# Fitting a nanobody to the helices and loops of ferredoxin:thioredoxin reductase

A surface that mixes hydrocarbon, exposed backbone and charge poses a difficult problem: a binder must cover the nonpolar patches without stranding the polar groups beside them. The site studied here, on a ferredoxin:thioredoxin reductase from an unclassified Planctomycetota organism, combined helical isoleucines, cysteine-bearing loops and both acidic and basic side chains. The binder was a nanobody, numbered sequentially along its chain, as was the target. All structures and effects on binding were computed, and none was measured.

Target sequence: MKEAIAGTDSKKRSLDLVEREVRERLEKWVAGTPYRFNPETSIVDTIIRGIAIRKIKAGDEYCPCRVLTGDVKKDARVVCPCVFSRAEIENDGICLCHLFVGPNYKG

Starting nanobody: DVQLVESGGGLVQPGGSLRLSCAASESILNIDSIAWYRQGPGEQRELVAVIYSIGLLYYADSVKGRFTISRDNAKNMVYLLMSNLRPEDTAVYYCNRGARRPWGQGTQVTVSS

Modelled complex:
């Protein structure tokens, strides 16, 4: 019995659409802060793709740099932008996953 | 707190290869993402590569196609395989969780004929 292998192109299109939605949401969020996306656009693209993968596979826009516990309440804290991002940017100039930087970041 | 210790540096001729190791004090399944940085003489520390918890990888343009980051969960290790090394790759290499302080001692890589 031959199984049809379809949907590879559909999965790519779906990931691309989710990436656009994630980027638009984060653009709106960051615009309301003193922060900005990392000026290194290739890492921003990588991270947004990672968030989109998490949305498709795990059901929400979890930060790709964080380990998920499987507990929805605990994991809600690491939906991007995670609850730790502001403190990390204030302390280090850049959040853990390298997505957001502070206003004085030299990079 | 998680401790990360770099090793595997050394002196190598241009075109050579080295594999750097990053040993974690805890299971790397409980560690977020791990990044390799480097700092050359008189230069600022720069990001080289990242391995994210979902297995997604990032490489700086200067090392794409020459460097490979990987992890071995059973050994609690992250590696940076460096191939086709050039004199401009000479630096102290650090593995770290993002830009969190404090930084380790790093491991020196010197590419010279």
């Amino acid at each position: 019995m031959k199984e049809a292998i379809a949907g590879t192109d559909s999965k790519k299109r779906s990931l691309d659409l989710v990436e656009r939605e994630v980027r638009e949401r984060l653009e709106k969020w960051v615009a309301g802060t003193p922060y900005r996306f990392n000026p290194e656009t290739s890492i921003v693209d990588t991270i947004i793709r990672g968030i989109a993968i998490r949305k498709i596979k795990a059901g929400d826009e979890y930060c790709p740099c964080r380990v998920l516990t499987g507990d929805v309440k605990k994991d809600a804290r690491v939906v991007c932008p995670c609850v730790f991002s502001r403190a990390e940017i204030e302390n280090d100039g850049i959040c853990l996953c390298h997505l957001f930087v502070g206003p004085n970041y030299k990079g | 707190d998680v401790q990360l210790v770099e090793s595997g540096g050394g002196l190598v001729q241009p075109g050579g290869s080295l594999r750097l190791s990053c040993a974690a004090s805890e299971s790397i399944l409980n560690i977020d993402s791990i990044a390799w940085y480097r700092q050359g003489p008189g230069e600022q520390r720069e990001l080289v590569a990242v391995i994210y918890s979902i297995g997604l990888l990032y490489y700086a343009d200067s090392v794409k196609g020459r460097f490979t980051i990987s992890r071995d969960n059973a050994k609690n290790m992250v590696y940076l395989l460096m191939s086709n090394l050039r004199p401009e790759d000479t630096a102290v290499y650090y593995c770290n969780r993002g830009a969190r302080r404090p930084w380790g001692q790093g491991t020196q890589v010197t590419v010279s004929s």

Initially, the binder's CDR1 met the target's Cys65 and Arg66, CDR2 spanned a helix and the loop around Pro64, and CDR3 reached Leu96. Framework residues Tyr37 and Leu47 met the target's His98. Each mutant was made from, and compared with, the best design so far, called the incumbent.

## I31L and Y52H

In CDR1, Ile31 grazed the target's Val67. In CDR2, Tyr52 packed against the target's Ile47, Pro64, Cys65 and Cys97 and hydrogen-bonded to the Cys97 backbone. Replacing them with leucine and histidine was computed to be strongly unfavorable. No reliable pose emerged, though histidine may have been too polar for these largely nonpolar neighbors.

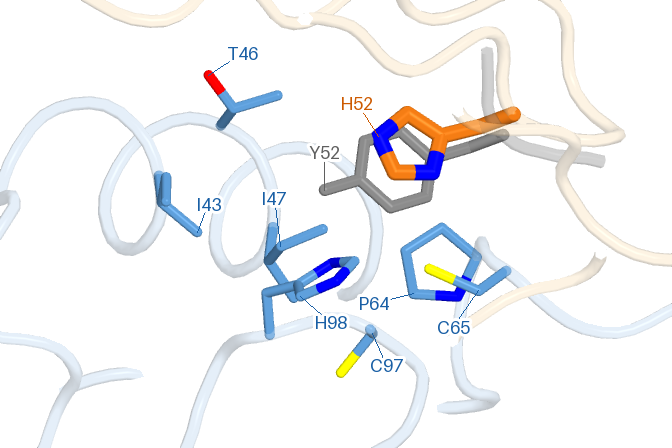
Y52H near the target's Ile47, Pro64 and Cys97, with the old side chain gray, the new one orange and target residues blue. Only one of the repeated predictions is pictured each time, with dashes for its possible hydrogen bonds; the text follows the consensus of the predictions, so the two can differ.

## Y52E, A99G and R100K

Tyr52 became glutamate alongside edits in CDR3, where Ala99 brushed the target's Asp92 and Ile94 and Arg100 lay against its Leu96. The computed effect was highly unfavorable, and the binding mode was uncertain. Burying a carboxylate was a plausible cost, inseparable here from the other edits.

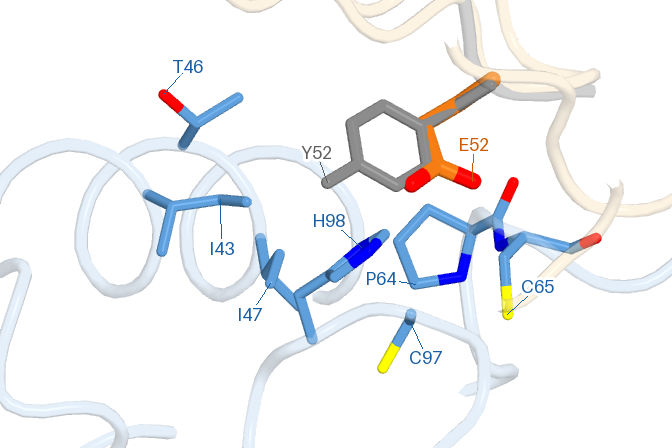
Y52E, laid onto the earlier design's pose, near the target's Ile47, Pro64 and Cys65.

## L29I and Y58K

Leu29 of CDR1 scarcely reached the target's Val67, whereas Tyr58 of CDR2 rested on its helical Ser42 and Ile43. This mutant was computed to be very unfavorable and had no dependable pose. Flexible lysine may have been a poor substitute for a flat ring.

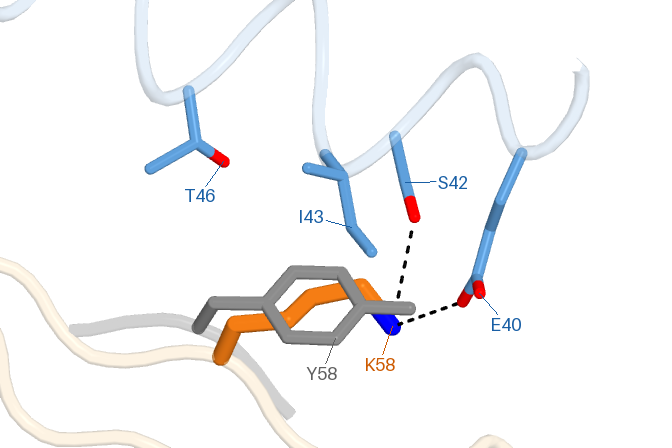
Y58K near the target's Glu40, Ser42 and Ile43.

## A99P

Proline alone replaced Ala99, at the fringe of the target's Asp92 and Ile94. The edit was computed to be severely unfavorable, leaving no trustworthy complex. Proline restricts the backbone and lacks an amide hydrogen, either of which could have disturbed CDR3.

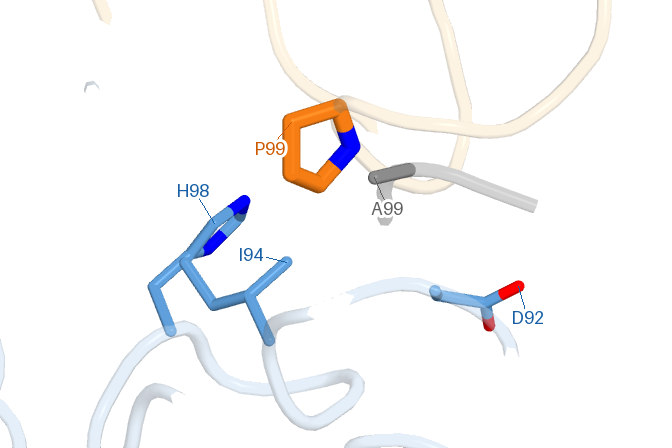
A99P beside the target's Asp92, Ile94 and His98.

## L57V, G98E and R101Y

The binder's Leu57 lightly touched the target's Thr46, and Gly98 its Leu96 and His98, while Arg101 hydrogen-bonded to the target's Asn91 backbone. Together, the edits were computed to be strongly unfavorable. Without a credible pose, crowding at position 98 and loss of the arginine's bond remained conjectures.

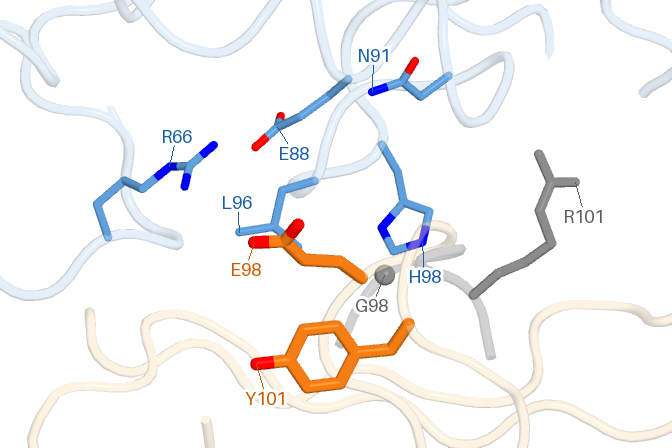
G98E and R101Y, laid onto the earlier design's pose, near the target's Asn91, Leu96 and His98.

## V50K and Y58V

Val50 of CDR2, just within reach of the target's His98, became lysine, and valine replaced the Tyr58 ring over the target's Ser42 and Ile43. Computation found the pair highly unfavorable and could not place the binder reliably. A sheltered charge or reduced coverage of the helix could have been responsible.

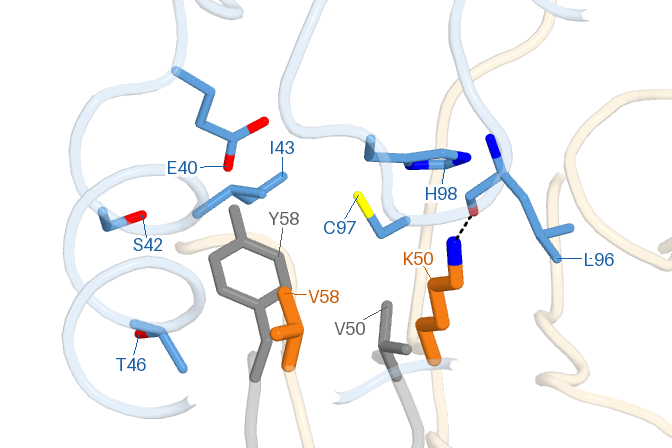
Y58V and V50K with the target's Ser42, Ile43, Cys97 and His98.

## D32E and Y58F

Asp32 of CDR1 formed a salt bridge with the target's Arg66 and packed against that residue and Leu96. It was lengthened to glutamate, while Tyr58 lost its hydroxyl. The mutant was computed to be roughly neutral, and the incumbent stayed.

Phe58 preserved the packing on the target's Ser42 and Ile43, suggesting that the ring mattered more than the hydroxyl. Glu32 added contact with the target's Cys65 but lacked the salt bridge, and the binder's Ser53 lost a hydrogen bond to the target's Arg54.

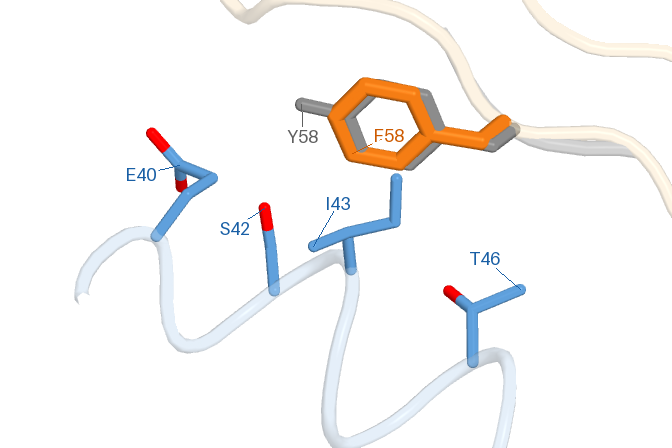
Y58F beside the target's Ser42 and Ile43.

## D32K

Lysine reversed the charge of Asp32, the partner of the target's Arg66. This was computed to be very unfavorable. Lys32 now faced a like charge, and the binder's Ser33 lost its backbone hydrogen bond and packing with the target's Cys65. Repulsion probably unsettled CDR1, outweighing a new salt bridge from the binder's Arg100 to the target's Asp92.

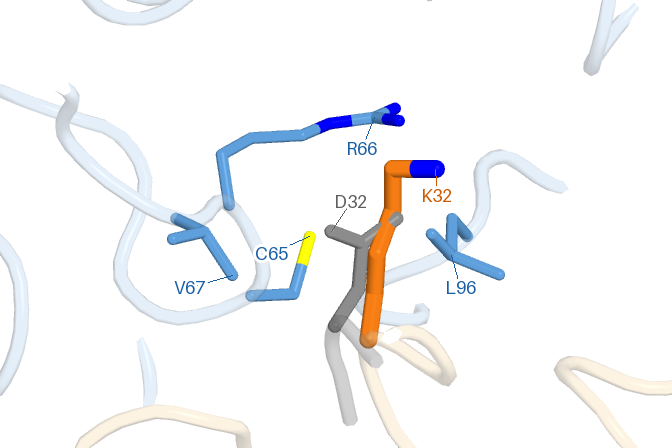
D32K near the target's Cys65, Arg66 and Leu96.

## N30G and Y52L

Asn30 of CDR1, marginally touching the target's Val67, became glycine. Leucine replaced Tyr52 among the target's Ile47, Pro64, Cys65 and Cys97. The pair was computed to be favorable and became the incumbent.

Leu52 kept the target's Ile47 and Pro64 but gave up the cysteines. The binder's Ser53 lost its bond to the target's Arg54 yet packed on Cys65 and Arg66, and the binder's Ile54 gained a backbone hydrogen bond with Pro64. A smaller nonpolar residue may have let CDR2 settle closer, although Gly30 could also have contributed.

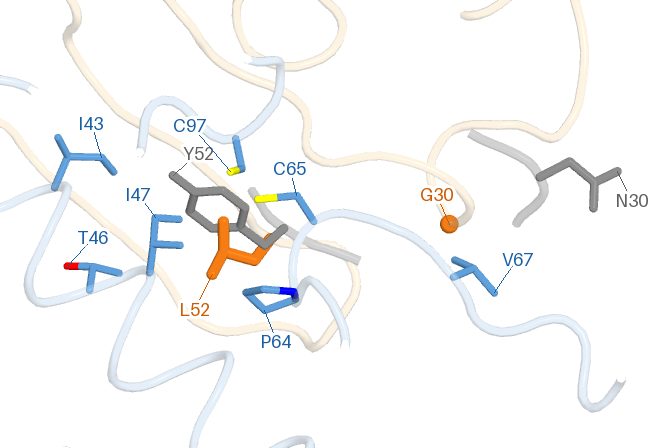
Y52L and N30G with the target's Ile47, Pro64 and Val67.

## S33A and L52Y

Ser33 of CDR1, which packed on the target's Cys65 and bonded to it backbone to backbone, became alanine. Leu52, against the target's Ile47 and Pro64, reverted to tyrosine. The result was computed to be strongly unfavorable.

Tyr52 recovered its bond to the target's Cys97, but Ala33 hardly reached Cys65, and the new contacts of the binder's Ser53 and Ile54 vanished. Close approach to this loop appeared to matter more than the tyrosine's bond.

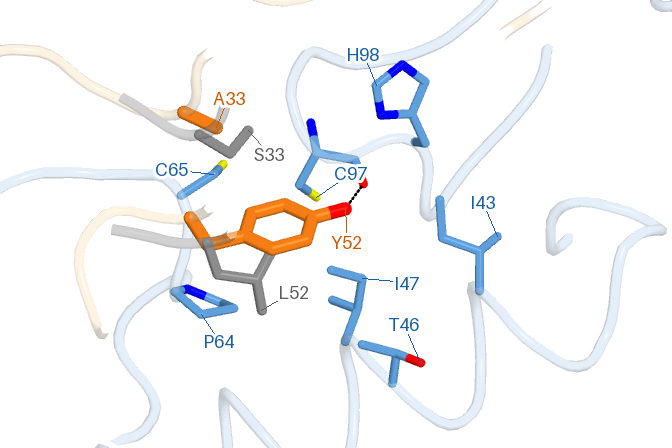
L52Y and S33A near the target's Ile47, Cys65 and Cys97.

## S33A, L52Y and S53A

The same edits were joined by alanine at Ser53 of CDR2, which hydrogen-bonded to the backbone of the target's Pro64 and Arg66. This mutant, too, was computed to be far less favorable than the incumbent. Ala53 retained only the backbone bond to Pro64, and the binder's Ile54 and Ala99 lost backbone bonds, suggesting a loosened grip on the target's loops.

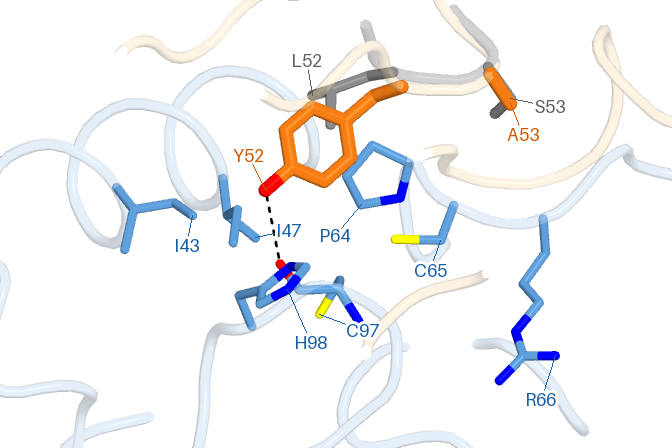
L52Y and S53A near the target's Pro64, Cys65 and Arg66.

## A99I

In the incumbent, Ala99 packed against the target's Ile94, Leu96 and His98 and shared a backbone hydrogen bond with Leu96. Isoleucine here was computed to be unfavorable. It contacted the target's Asp92 and Ile94 but lost Leu96 and His98, as though the branched side chain held CDR3 away.

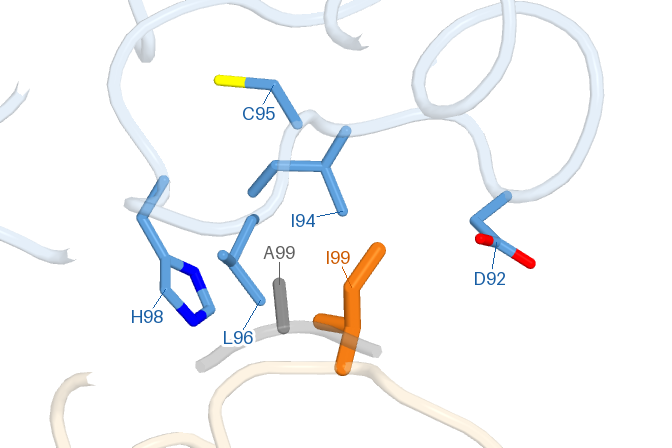
A99I among the target's Asp92, Ile94, Leu96 and His98.

## S53V

Valine replaced Ser53, removing the hydroxyl that bonded to the backbone of the target's Pro64 and Arg66. The edit was computed to be favorable and was carried forward.

Val53 kept the main-chain bond to the target's Pro64 and extended its packing from Cys65 and Arg66 to Val67. The binder's Asp32 and Ser33 gained hydrogen bonds to the backbone of Val67 and Cys65, respectively, although its Ile54 and Ala99 lost backbone bonds. A compact hydrocarbon probably fitted this loop better than a hydroxyl did.

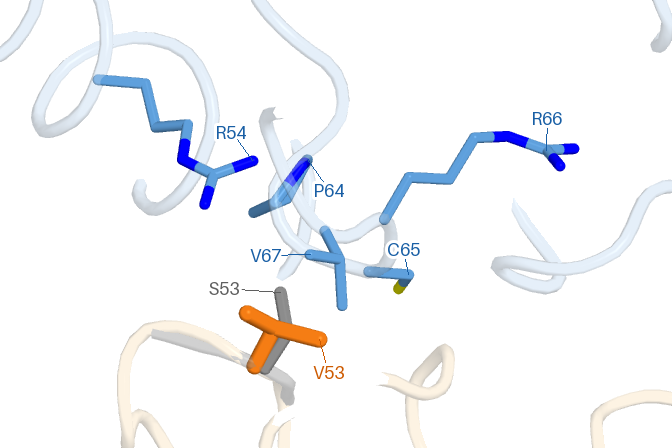
S53V against the target's Pro64, Cys65, Arg66 and Val67.

## G98K

Gly98 of CDR3, which skimmed the target's Leu96 and His98, became lysine. The computed effect was severely unfavorable. Lys98 packed on Leu96 and the binder's Tyr58 reached the target's Thr46, so the contacts did not explain the loss. The loop may have needed glycine's small size or backbone freedom.

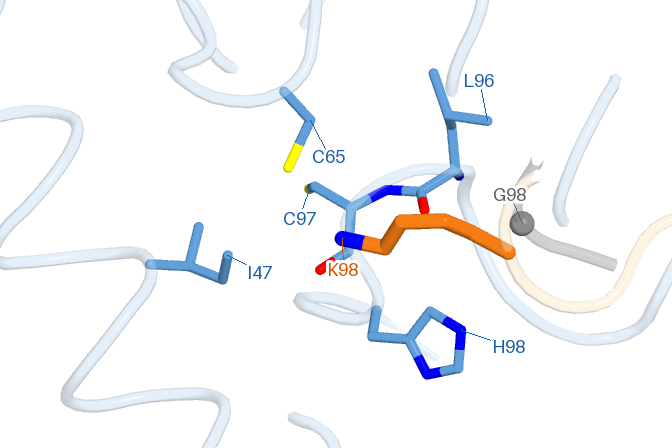
G98K near the target's Leu96, Cys97 and His98.

## V50M, L52P and A99G

Val50 grazed the target's Ile43 and His98, Leu52 packed on its Ile47, Pro64 and Cys65, and Ala99 brushed its Asp92 and Ile94. Changing all of them was computed to be highly unfavorable.

Met50 and Pro52 both packed only on the target's Cys65, Gly99 held no persistent contact, and the binder's Ser33 and Arg101 each lost a hydrogen bond. Proline may have distorted CDR2, but its effect was not isolated.

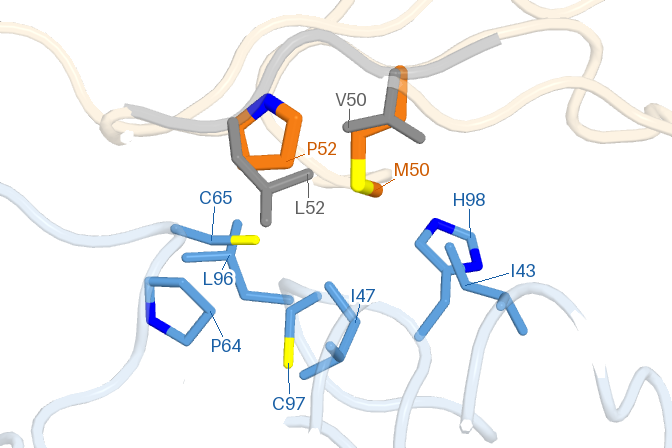
V50M and L52P near the target's Ile47, Cys65 and His98.

## G30S, V50M and L57E

Methionine again replaced Val50, this time with edits at the binder's Gly30 and Leu57, which lay at the margins of the target's Val67 and Thr46, respectively. Computed to be favorable, this mutant became the incumbent.

Met50 packed on the target's Cys97 and His98, and the binder's Ile54 regained its backbone bond with Pro64. Ser30 and Glu57 remained peripheral. Methionine's nonpolar reach was a likely benefit with Leu52 in place, though the credit belonged to the set.

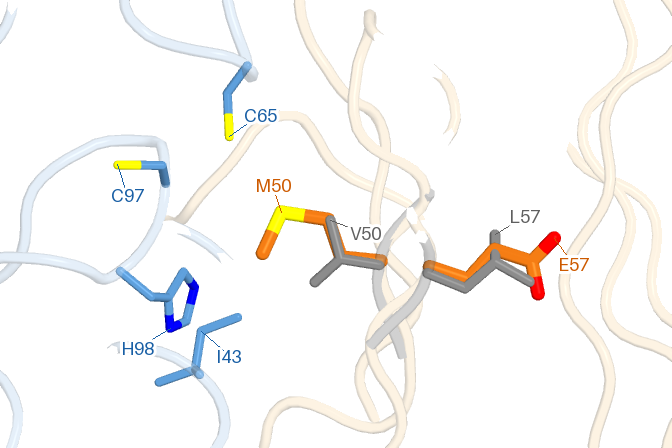
V50M and L57E, with the target's Ile43, Cys97 and His98.

## S33R and Y58R

Arginines replaced Ser33, bonded to the target's Cys65, and Tyr58, seated on its Ser42 and Ile43. The pair was computed to be strongly unfavorable.

Arg58 made a salt bridge with the target's Glu40 and a hydrogen bond to Ser42, while Arg33 bonded to the target's Leu96 backbone. However, the binder's Leu52 left Cys65 and its Ile54 lost the bond to Pro64. The new polar contacts probably could not repay desolvation and a poorer central fit.

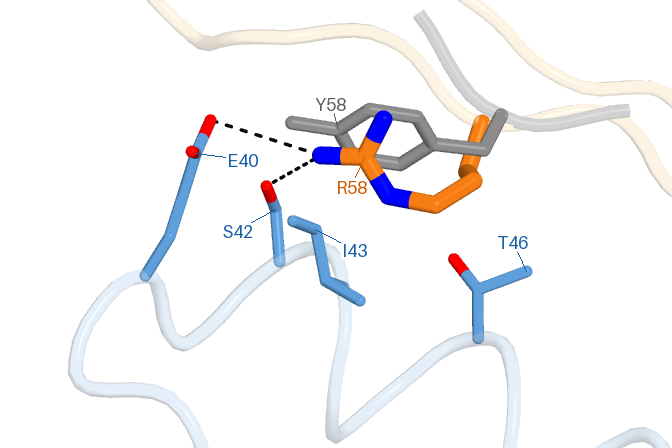
Y58R near the target's Glu40, Ser42 and Ile43.

## D32Y, V53L and Y58R

These edits removed Asp32 from the target's Arg66, enlarged Val53 against its Cys65, Arg66 and Val67, and took the Tyr58 ring off its helix. The combination was computed to be very unfavorable. No convincing pose remained to distinguish a lost salt bridge from crowding or weaker packing.

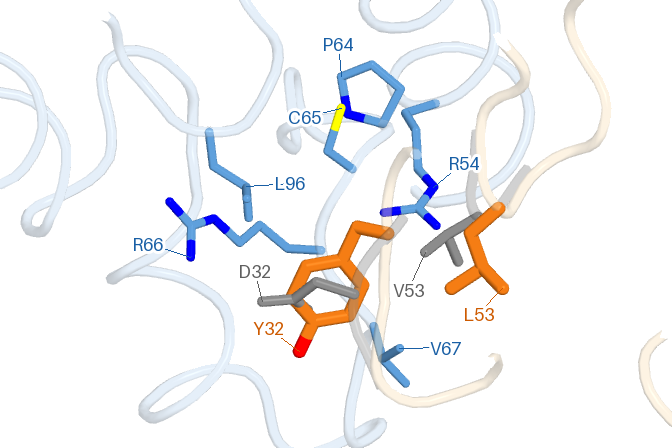
D32Y and V53L near the target's Cys65, Arg66 and Val67.

## S33N, L52N and G98K

Asparagines replaced Ser33, at the target's Cys65, and Leu52, at its Ile47, Pro64 and Cys65. Lysine replaced Gly98, beside the target's Leu96 and His98. Computation judged the mutant highly unfavorable.

Asn52 lost the target's Ile47, and the binder's Asp32 lost its salt bridge to Arg66 and its bond to Val67. Since G98K had been costly alone, the asparagines' share was unclear.

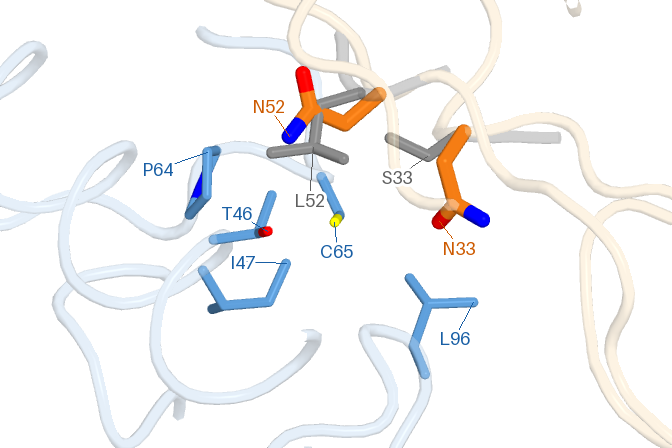
L52N and S33N near the target's Ile47, Pro64 and Cys65.

## What the site asked of a binder

The best design carried N30S, V50M, Y52L, S53V and L57E. It was computed to be far more favorable than the start, with a confidently predicted interface.

Final nanobody: DVQLVESGGGLVQPGGSLRLSCAASESILSIDSIAWYRQGPGEQRELVAMILVIGLEYYADSVKGRFTISRDNAKNMVYLLMSNLRPEDTAVYYCNRGARRPWGQGTQVTVSS

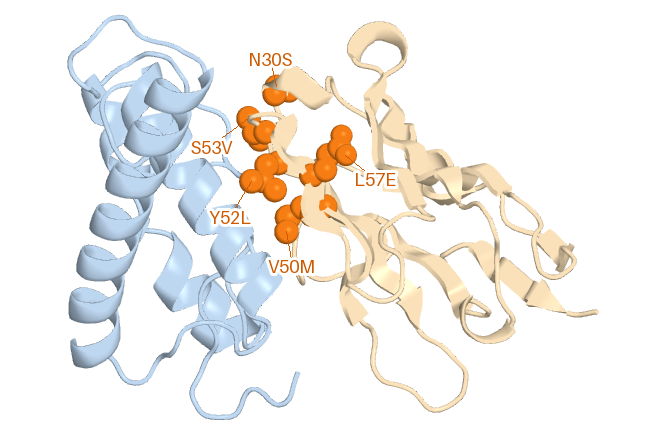
The final complex, with the target pale blue, the binder pale orange and side chains differing from the start as orange spheres.

The predictions favored a close, largely nonpolar fit around the target's loop from Pro64 to Val67. On the binder, this meant leucine at 52, valine at 53 and Ile54 against the neighboring helix, with backbone hydrogen bonds from positions 33, 53 and 54. Ser33 was retained, and an acid at 32 suited the target's Arg66. Methionine at 50, together with framework Tyr37 and Leu47, covered the target's His98, while an aromatic ring at 58 suited its Ser42 and Ile43. The evidence for positions 33, 50, 52 and 58 came only from combined edits.

The clearest things to avoid, by the same predictions, were a positive charge at 32, lysine in place of Gly98, and proline or isoleucine in place of Ala99. Mutants with polar residues or proline at 52, or without a ring at 58, also fared poorly, and new salt bridges elsewhere did not rescue designs that lost their close fit to the target's central loop.